# Meeting a Mixed-Charge Helical Face with an Antibody

What does an antibody need in order to hold a small helical protein whose surface mixes acids, bases and greasy patches? The target is a Cro/C1-type HTH DNA-binding domain-containing protein from unclassified Arthrobacter, a member of a family that typically grips DNA. The binder is an antibody Fv, with one heavy and one light variable domain, numbered sequentially along each chain. Everything here, structures and outcomes alike, is computed: a model's estimate of binding, not a laboratory measurement.

Target sequence: MNKEPAQADNSADVEIADRIMHAMIVKGVNLKALSAETDISYSTLRRSLHQTRDDRRSFSIQELCRIAGALNTPASTLLPDDMAVRSAA

Starting design, heavy then light: VH: QVQLQESGPGLVKPSQTLSLSCTVSGGSINSPGSFWSWIRQYPGKGLEWIGYIARRGVTKYNPSLKSRITISQHTSENQFSLKLNSVTVADTAVYYCARSRQPALASSGDLIWGQGTMVTVSS VL: QSVLTQPPSASGSPGQSVTISCTGTSSNIGGGYDVSWYQHHPGKAPKLIISENSRRPSGVPDRFSGSKSGNTASLTVSGLQAEDEAEYYCSSEDDSGNNVFGGGTKLTVL

Backbone model:
């Protein structure tokens, strides 16, 4: 009997959304401002940052890079530690 | 099912500090994507957002009250608290704690309120 | 003074429809920010009935509906029932990221 991993893809999206929202608060950026700076629609940001909506979508890599740029933070800070890209030493 | 319960004194004298706690049950205060708000309702009037605290201790306060507010997390007790300094009769209200999934309450889609606690500021 | 303006009262007979308005400015509702509505029976916790302008949370009857146009949001309660007698509050976000509320509307079911 094979044992399935306990984690779901949903948990990574929840952590990414939480990290984005944390950075927004620290930088004083609300959804409308983030939408304007990233050129990602307000409804897409609202939907994709939500934890429990059934119409939630994962951010693309391009969207994460735009969000990171708008928040003046490396894109790796928005990813869970096990997904983050590390700089070469 | 997450539930919230406010506790604290019902009567506070002017110039003192109002201290309230909100106990979270059925979930963790350190849960990702959770924003823990204080909101008050004036007698016979509308609601006023006081502020929130998010995971990792990040806060945002209503600017009209900002100089008097401290909202803190107490992770070991699964609680968050409100301190409001230098109260006056104008701070008499029902105080609610609430959990949202977004910093903007209107965008949250899932908002849980406590039962509320009446605080009277009187000599 | 509440940031968002609501009528102080509204009324309707059972089975009828009532619409409650919530008017802001270009710095909140008129700036494209979401609106939510809360139902509050005295002695109970407020209950979210509309989020994101028109979205009903699970368990909210479809006789509650919300809309937004320009500076004004509307809550419509159709098929009025006695339990709909309550206070109703709107909320939005402003340009500074603050949460703002209306003054409330007392709905009476005649």
């Amino acid at each position: 009997m094979n044992k399935e991993p306990a984690q779901a893809d949903n948990s990574a999206d929840v952590e990414i959304a939480d990290r984005i929202m944390h950075a927004m608060i620290v930088k004083g950026v609300n959804l409308k401002a983030l939408s304007a700076e990233t050129d990602i629609s307000y409804s897409t940001l609202r939907r994709s940052l939500h934890q429990t909506r059934d119409d939630r979508r994962s951010f693309s890599i391009q969207e994460l890079c735009r969000i990171a740029g708008a928040l003046n933070t490396p894109a790796s800070t928005l990813l869970p530690d096990d997904m983050a890209v590390r700089s070469a030493a | 099912q997450v539930q919230l319960q406010e506790s604290g004194p019902g009567l506070v004298k002017p110039s003192q500090t109002l201290s309230l706690s909100c106990t979270v049950s059925g979930g963790s205060i350190n849960s990702p994507g959770s924003f823990w708000s204080w909101i008050r309702q004036y007698p016979g009037k509308g609601l006023e957002w006081i502020g929130y605290i998010a995971r990792r201790g990040v806060t945002k306060y209503n600017p009209s009250l900002k100089s008097r507010i401290t909202i803190s997390q107490h992770t070991s007790e699964n609680q968050f608290s409100l301190k409001l300094n230098s109260v006056t009769v104008a701070d008499t209200a029902v105080y609610y704690c609430a959990r949202s999934r977004q910093p903007a309450l209107a965008s949250s889609g899932d908002l849980i309120w406590g039962q509320g606690t009446m605080v009277t500021v009187s000599s | 003074q509440s940031v968002l303006t609501q009528p102080p009262s509204a009324s309707g007979s059972p089975g009828q429809s009532v619409t409650i308005s919530c008017t802001g400015t270009s710095s909140n509702i008129g700036g494209g920010y979401d609106v939510s509505w809360y139902q509050h029976h005295p002695g109970k916790a407020p209950k979210l009935i509309i989020s994101e302008n028109s979205r009903r949370p699970s368990g909210v009857p479809d006789r509650f509906s919300g809309s937004k146009s320009g500076n004004t949001a509307s809550l419509t309660v159709s098929g009025l029932q006695a339990e709909d007698e309550a206070e109703y509050y709107c909320s939005s976000e402003d340009d500074s990221g603050n949460n703002v509320f209306g003054g409330g509307t007392k709905l009476t079911v005649l």

The site poses three problems at once. Target Glu15 and Asp18 are acidic and call for positive partners. Target Arg19, Lys32, Arg46 and Arg53 are basic and call for the opposite, or for side chains that tolerate a positive charge. Between them, target Met21, Ile25 and Val26 offer a greasy surface. In the starting design, the heavy chain covers the acids and the greasy patch, while the light chain faces Asn30, Lys32, Arg46 and Arg53. This design is the first template, and each step edits the current template.

## Heavy Q102N, heavy G109S and light R55Y

Q: In CDR-H3, heavy Gln102 hydrogen-bonds to the backbone of target Arg46, and heavy Gly109 lies near His50 with little contact. In CDR-L2, light Arg55 rests against target Arg53, positive beside positive. Do heavy Q102N, heavy G109S and light R55Y together disrupt the binder's association with the target?

A: No, association is predicted to be about the same, so the template stays. Heavy Asn102 loses the Arg46 bond, while heavy Ser109 gains a hydrogen bond to Thr52 and contact with Arg53. Light Tyr55 still rests on Arg53, now without the like charge. Heavy Ser107 and Ser108 lose hydrogen bonds, so gains and losses may simply offset.

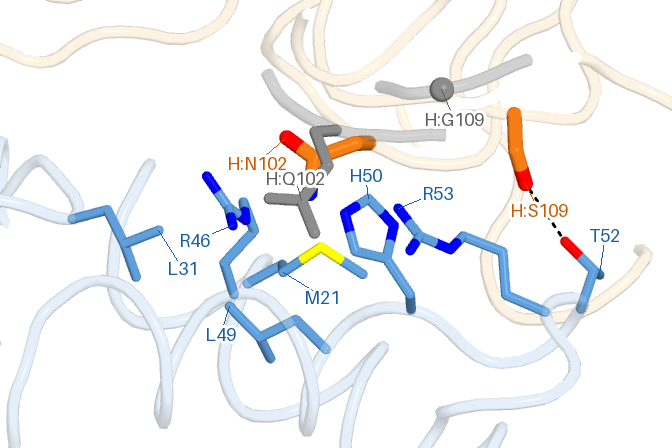
Heavy Q102N and G109S near target Met21, Arg46, His50, Thr52 and Arg53, with old side chains gray, new ones orange and target residues blue. Here and below, any dashes link polar atoms that lie close in one sampled model; some don't hold up in repeat predictions, and the text doesn't count them.

## Heavy Y52D, heavy R101G and light G31D

Q: Heavy Tyr52, in CDR-H2, covers target Ile25. Heavy Arg101, in CDR-H3, lies against His50 and Gln51. Light Gly31, in CDR-L1, uses its backbone to hydrogen-bond to Lys32. Could you give your best estimate of whether heavy Y52D, heavy R101G and light G31D strengthen, weaken or preserve binding?

A: They weaken it greatly, by this estimate, and the template stays. The model finds no trustworthy placement for this variant, so there are no new contacts to read. Swapping an aromatic ring for a charge beside greasy Ile25 is a plausible contributor, but the three edits can't be separated.

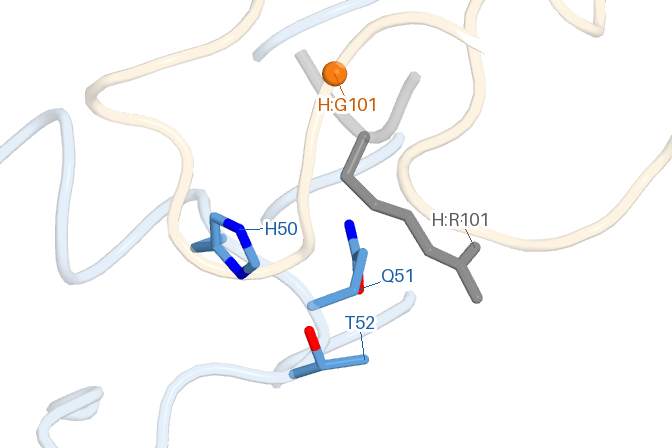
Heavy R101G laid onto the earlier design's pose, near target His50, Gln51 and Thr52.

## Heavy S107R, heavy S108E and light D34P

Q: Heavy Ser107 hydrogen-bonds to target Tyr42, and the backbone of its neighbor Ser108 bonds to His50. Light Asp34, in CDR-L1, does more: it contacts and hydrogen-bonds to Tyr42 and forms a salt bridge with Arg46. Is predicted binding better or worse with heavy S107R, heavy S108E and light D34P?

A: Worse, most likely; the template stays. Heavy Arg107 does reach Leu31 and Tyr42, keeping a hydrogen bond to the latter. Heavy Glu108 has only a faint contact with Thr52, and light Pro34 has little hold on Tyr42. Proline carries no charge to pair with Arg46, which probably costs something, though the edits arrive together.

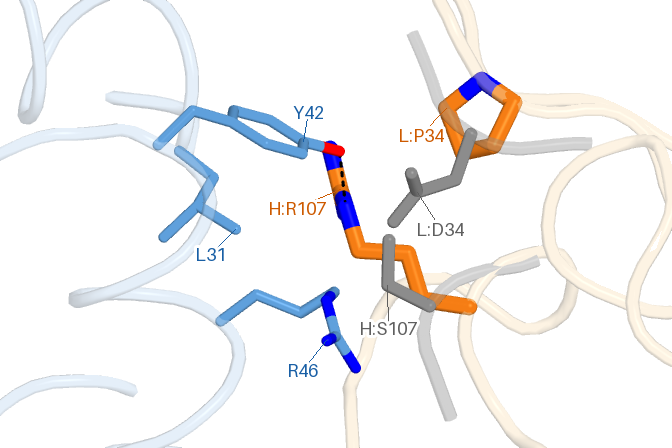
Heavy S107R and light D34P near target Leu31, Tyr42 and Arg46.

## Light E93T

Q: Light Glu93, in CDR-L3, sits against target Asn30. State how light E93T alters the interaction between binder and target.

A: The interaction is predicted to be diminished, and the template stays. Light Thr93 makes no lasting contact with the target. Nearby, light Asp34 adds contact with Arg46, and heavy Gln102 shifts its hydrogen bond from the backbone of Arg46 to that of Leu49. The shorter threonine probably gives up the cover over Asn30.

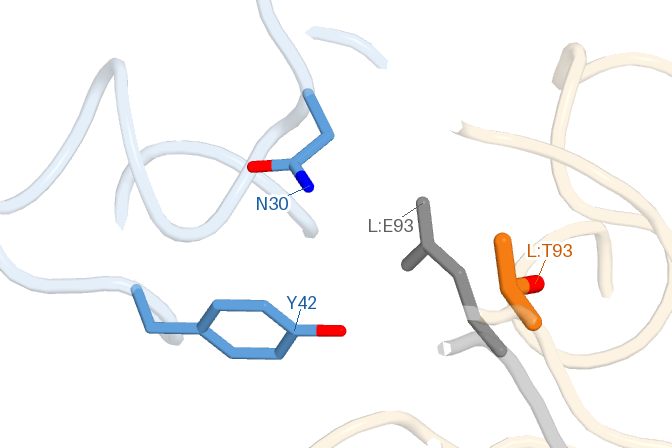
Light E93T near target Asn30 and Tyr42.

## Heavy D110E

Q: Heavy Asp110, late in CDR-H3, only grazes target His50 and Thr52. Glutamate keeps the negative charge on a longer side chain. Does heavy D110E hurt the binder's binding?

A: No, predicted binding is essentially unchanged, and the template stays. Heavy Glu110 still makes only slight contact with Thr52. With the charge retained and little contact at stake, a small effect is unsurprising.

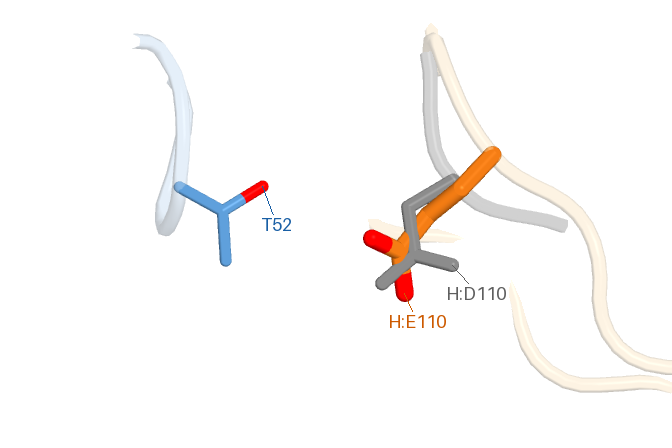
Heavy D110E near target Thr52.

## Heavy R55L, heavy R56K and heavy S108G

Q: Heavy Arg55 and Arg56, neighbors in CDR-H2, both form salt bridges with target Glu15 and Asp18. Arg56 also covers His22 and lies near the like-charged Arg19. Heavy Ser108 bonds to His50 through its backbone. Do heavy R55L, heavy R56K and heavy S108G disrupt association?

A: Yes, association is predicted to be disrupted, and the template stays. Heavy Leu55 makes only marginal contact with Asp18 and His22. Heavy Lys56 still covers His22 but forms no salt bridge, while Gly108 keeps the backbone bond. Losing the charge pairs with the two acids is the likely reason, though no single edit can be blamed.

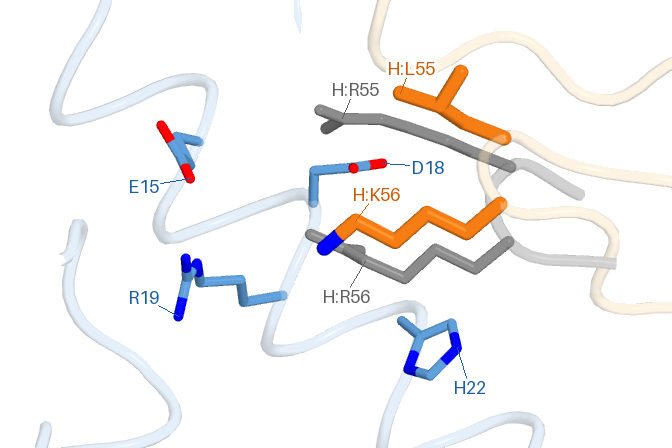
Heavy R55L and R56K near target Glu15, Asp18, Arg19 and His22.

## Heavy S107P

Q: Here heavy Ser107, with its hydrogen bond to target Tyr42, is edited alone. Would you estimate that heavy S107P strengthens, weakens or preserves binding?

A: It weakens it, by this estimate, so the template stays. Heavy Pro107 rests on Arg46 instead, and both heavy position 107 and light Asp34 lose their hydrogen bonds to Tyr42. Proline's side chain can't form hydrogen bonds, so the lost polar contact probably matters.

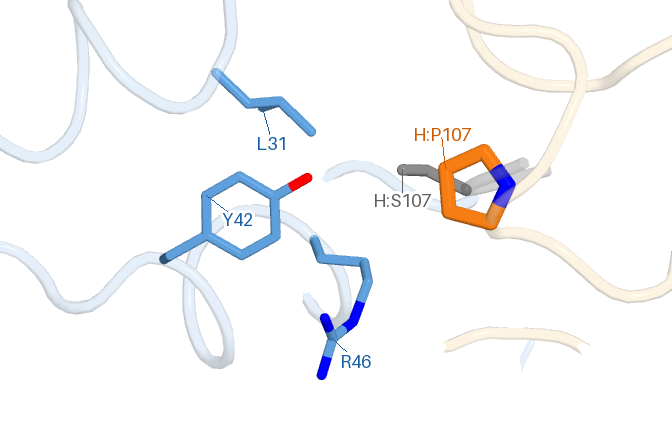
Heavy S107P near target Leu31, Tyr42 and Arg46.

## Heavy S107L, heavy G109S and light R55Y

Q: The template is still the starting design: heavy Ser107 bonds to target Tyr42, heavy Gly109 is barely engaged with His50, and light Arg55 faces Arg53. Is predicted binding better or worse with heavy S107L, heavy G109S and light R55Y?

A: Better, most likely, and this variant becomes the new template. Heavy Leu107 lies on Arg46, while heavy Ser109 and light Tyr55 both lie on Arg53. The backbones of heavy Gly33 and Arg101 gain bonds to Gln51, and heavy Asp110 gains one to Thr52. Removing a positive charge from beside Arg53 may help, but the three edits share the credit.

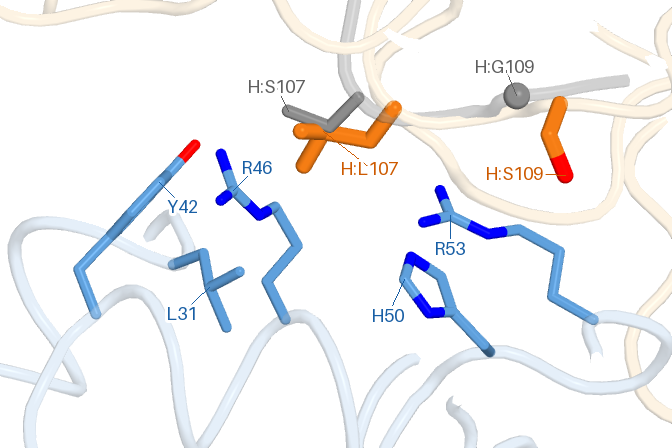
Heavy S107L and G109S near target Leu31, Tyr42, Arg46, His50 and Arg53.

## Heavy R56G, heavy L107Q and light Y33F

Q: In the new template, heavy Arg56 pairs with target Glu15 and Asp18, close to Arg19, and heavy Leu107 covers Arg46. Light Tyr33, in CDR-L1, covers Asn30 and Lys32 and hydrogen-bonds to Asn30. State how heavy R56G, heavy L107Q and light Y33F alter the interaction.

A: They are predicted to leave it about the same, and the template stays. Heavy Gly56 has no lasting contact, and heavy Arg55 loses its salt bridge with Glu15. Heavy Gln107 hydrogen-bonds to Tyr42, and light Phe33 keeps its cover over Asn30 and Lys32 without the hydrogen bond. The polar gain at 107 may offset losses elsewhere.

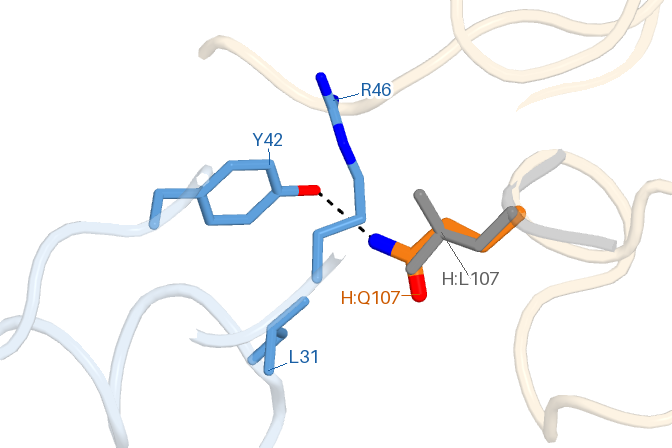
Heavy L107Q near target Leu31, Tyr42 and Arg46.

## Heavy Q102N

Q: In this template heavy Gln102 no longer bonds to Arg46; it rests on target Met21. Asparagine is the same kind of side chain, one carbon shorter. Does heavy Q102N hurt the binder's binding?

A: No, it is predicted to help, and the variant becomes the new template. Heavy Asn102 still rests on Met21, while heavy Asp110 loses its hydrogen bond to Thr52. These contacts don't explain the gain.

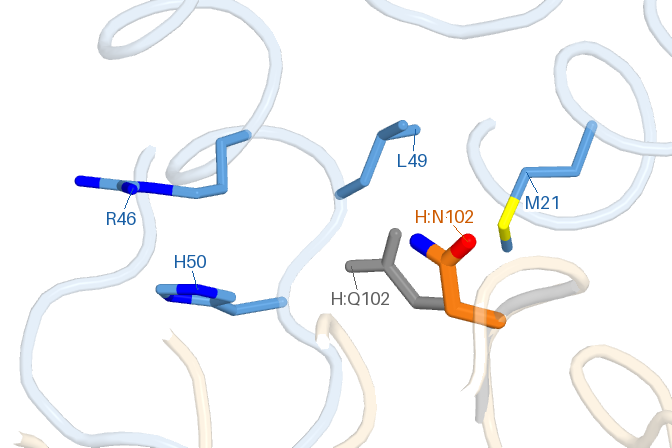
Heavy Q102N near target Met21, Arg46, Leu49 and His50.

## Heavy G33W, light G31M and light E52Y

Q: Heavy Gly33, in CDR-H1, bonds through its backbone to target Asp18 and Gln51. Light Gly31 does likewise to Lys32. Light Glu52, in CDR-L2, forms salt bridges with Arg46 and Arg53 and hydrogen-bonds to His50. Do heavy G33W, light G31M and light E52Y disrupt association?

A: Yes, association is predicted to be severely disrupted, and the template stays. Heavy Trp33 touches many residues, including Val14, Met21 and Gln51, yet this doesn't rescue the variant. Light Met31 has little contact with Lys32. Light Tyr52 keeps the His50 bond but has no negative charge for the two arginines, a likely part of the cost.

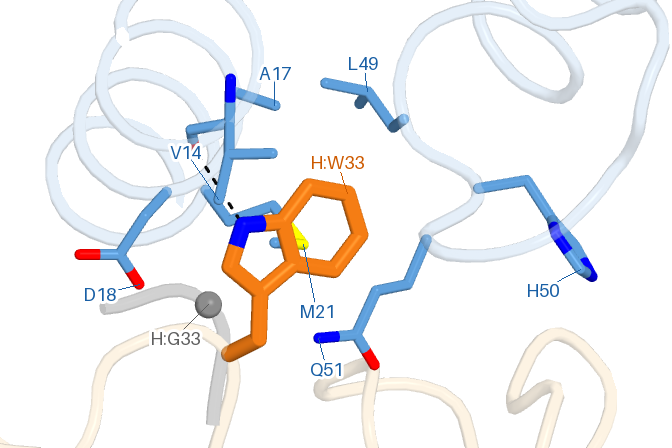
Heavy G33W near target Val14, Ala17, Asp18, Met21, Leu49, His50 and Gln51.

## Light Y55I

Q: Light Tyr55 lies against target Arg53. Isoleucine is greasy but not aromatic. By your best estimate, does light Y55I strengthen, weaken or preserve binding?

A: It weakens it greatly, by this estimate; the template stays. Light Ile55 has no lasting contact with the target, and heavy Ser109 also loses Arg53. An aromatic ring suits a positive charge better than a purely greasy side chain does, which may be why.

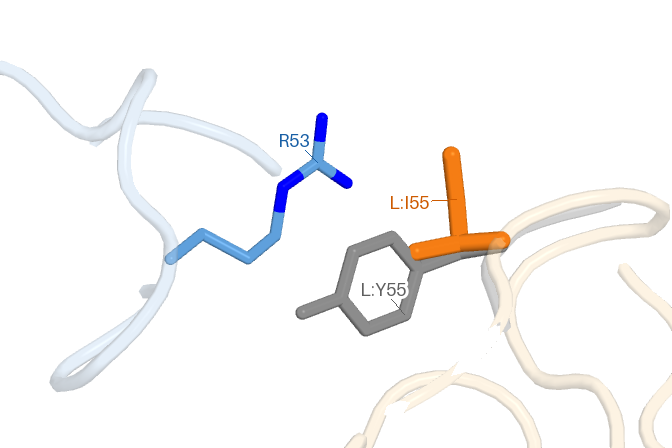
Light Y55I near target Arg53.

## Light Y55N

Q: The same light Tyr55, resting on target Arg53, now gives way to a small polar side chain. Does predicted binding get better or worse with light Y55N?

A: Much worse, most likely, and the template stays. Light Asn55 has only a trace of contact with Arg53. Polarity alone doesn't seem to replace the larger aromatic ring.

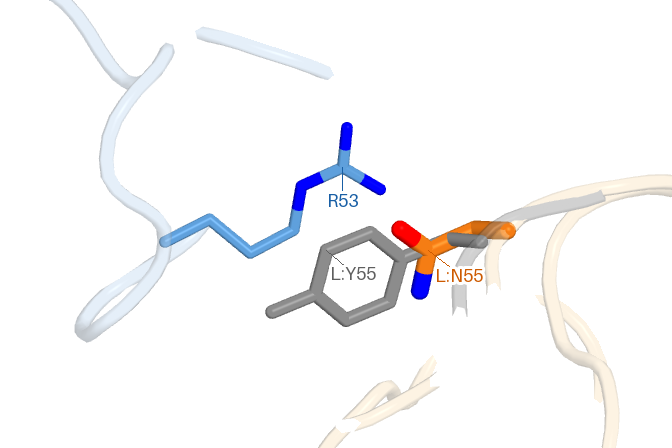
Light Y55N near target Arg53.

## Light Y55K

Q: Lysine is long enough to reach out, but it is positively charged, as is target Arg53 beneath light Tyr55. State how light Y55K alters the interaction.

A: The interaction is predicted to be greatly diminished, and the template stays. Light Lys55 sits near Arg53 as a like charge, and heavy Asn102 and Ser109 lose their contacts with Met21 and Arg53. Repulsion between the two positive charges is the likely problem.

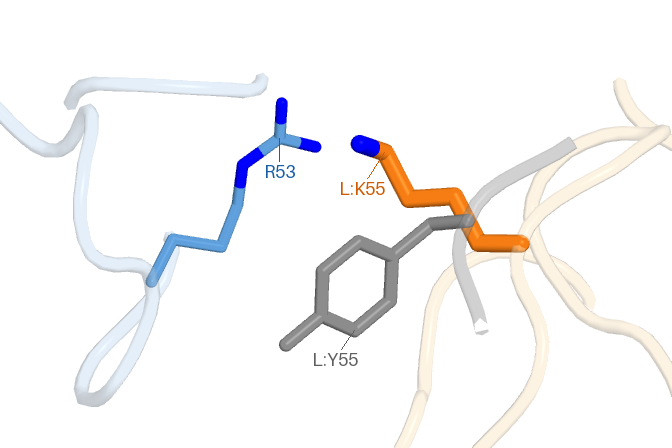
Light Y55K near target Arg53.

## Heavy P103A

Q: Heavy Pro103, in CDR-H3, covers target Met21 and Ile25. Alanine is also nonpolar, but smaller. Does heavy P103A hurt the binder's binding?

A: Yes, it is predicted to hurt binding, and the template stays. Heavy Ala103 makes no lasting contact, and light Tyr33 and Glu93 lose their cover over Asn30. Alanine is probably too small to fill proline's place on the greasy patch.

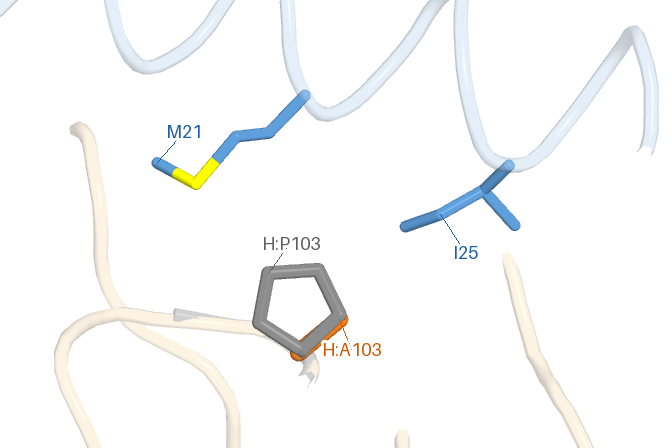
Heavy P103A near target Met21 and Ile25.

## Heavy Y52S, heavy R55Q and heavy R101Y

Q: Heavy Tyr52 covers target Ile25, heavy Arg55 pairs with Glu15 and Asp18, and heavy Arg101 contacts Gln51, with a backbone hydrogen bond as well. Do heavy Y52S, heavy R55Q and heavy R101Y disrupt association?

A: Yes, association is predicted to be severely disrupted, and the template stays. Heavy Ser52 has no lasting contact, heavy Gln55 only brushes Asp18, and heavy Tyr101 moves to Thr52. Glutamine has no charge to offer the acids, a probable part of the loss, but the edits aren't separated.

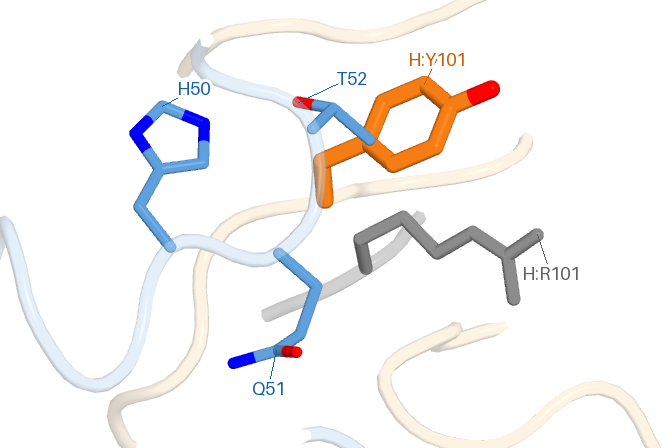
Heavy R101Y near target His50, Gln51 and Thr52.

## The final design

The last template is the best design overall, predicted to bind far better than the start. It carries heavy Q102N, S107L and G109S, and light R55Y.

Final design, heavy then light: VH: QVQLQESGPGLVKPSQTLSLSCTVSGGSINSPGSFWSWIRQYPGKGLEWIGYIARRGVTKYNPSLKSRITISQHTSENQFSLKLNSVTVADTAVYYCARSRNPALALSSDLIWGQGTMVTVSS VL: QSVLTQPPSASGSPGQSVTISCTGTSSNIGGGYDVSWYQHHPGKAPKLIISENSYRPSGVPDRFSGSKSGNTASLTVSGLQAEDEAEYYCSSEDDSGNNVFGGGTKLTVL

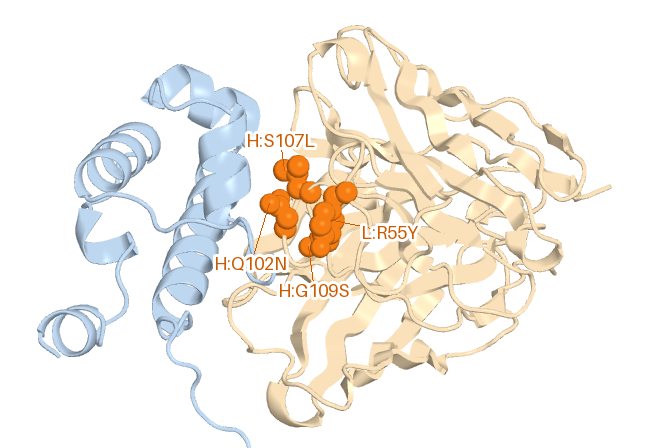
The whole final complex, target pale blue and binder pale orange, with the side chains that differ from the start as orange spheres.

## What this target wants from a binder

The clearest lesson is at light 55. Next to target Arg53, the predictions favor tyrosine: isoleucine, asparagine and lysine each fare far worse when tried alone. An aromatic, uncharged side chain is the safe choice, and a positive one is best avoided.

On the greasy patch, the predictions favor keeping heavy Pro103 over Met21 and Ile25, since alanine alone loses ground. Heavy Tyr52 over Ile25 also looks worth keeping, though both of its replacements came in groups.

For acidic Glu15 and Asp18, a positive side chain at heavy 55 seems wise; leucine and glutamine there both appear in losing groups. Heavy 56 looks more forgiving, because glycine there sat in a group that broke even.

Opposite Arg46 and Arg53, light Asp34 and Glu52 supply negative charge, and the groups that removed either fared worse. Light Glu93 is best kept over Asn30, as threonine alone weakens the prediction.

Heavy 107 calls for caution: leucine belongs to a winning group and glutamine to a neutral one, but proline alone loses, even though it touches Arg46 as leucine does. Asparagine at heavy 102 is favored in the later template, for reasons the contacts don't reveal. Finally, more contact isn't always better: heavy Trp33 touched plenty, in a group that failed badly.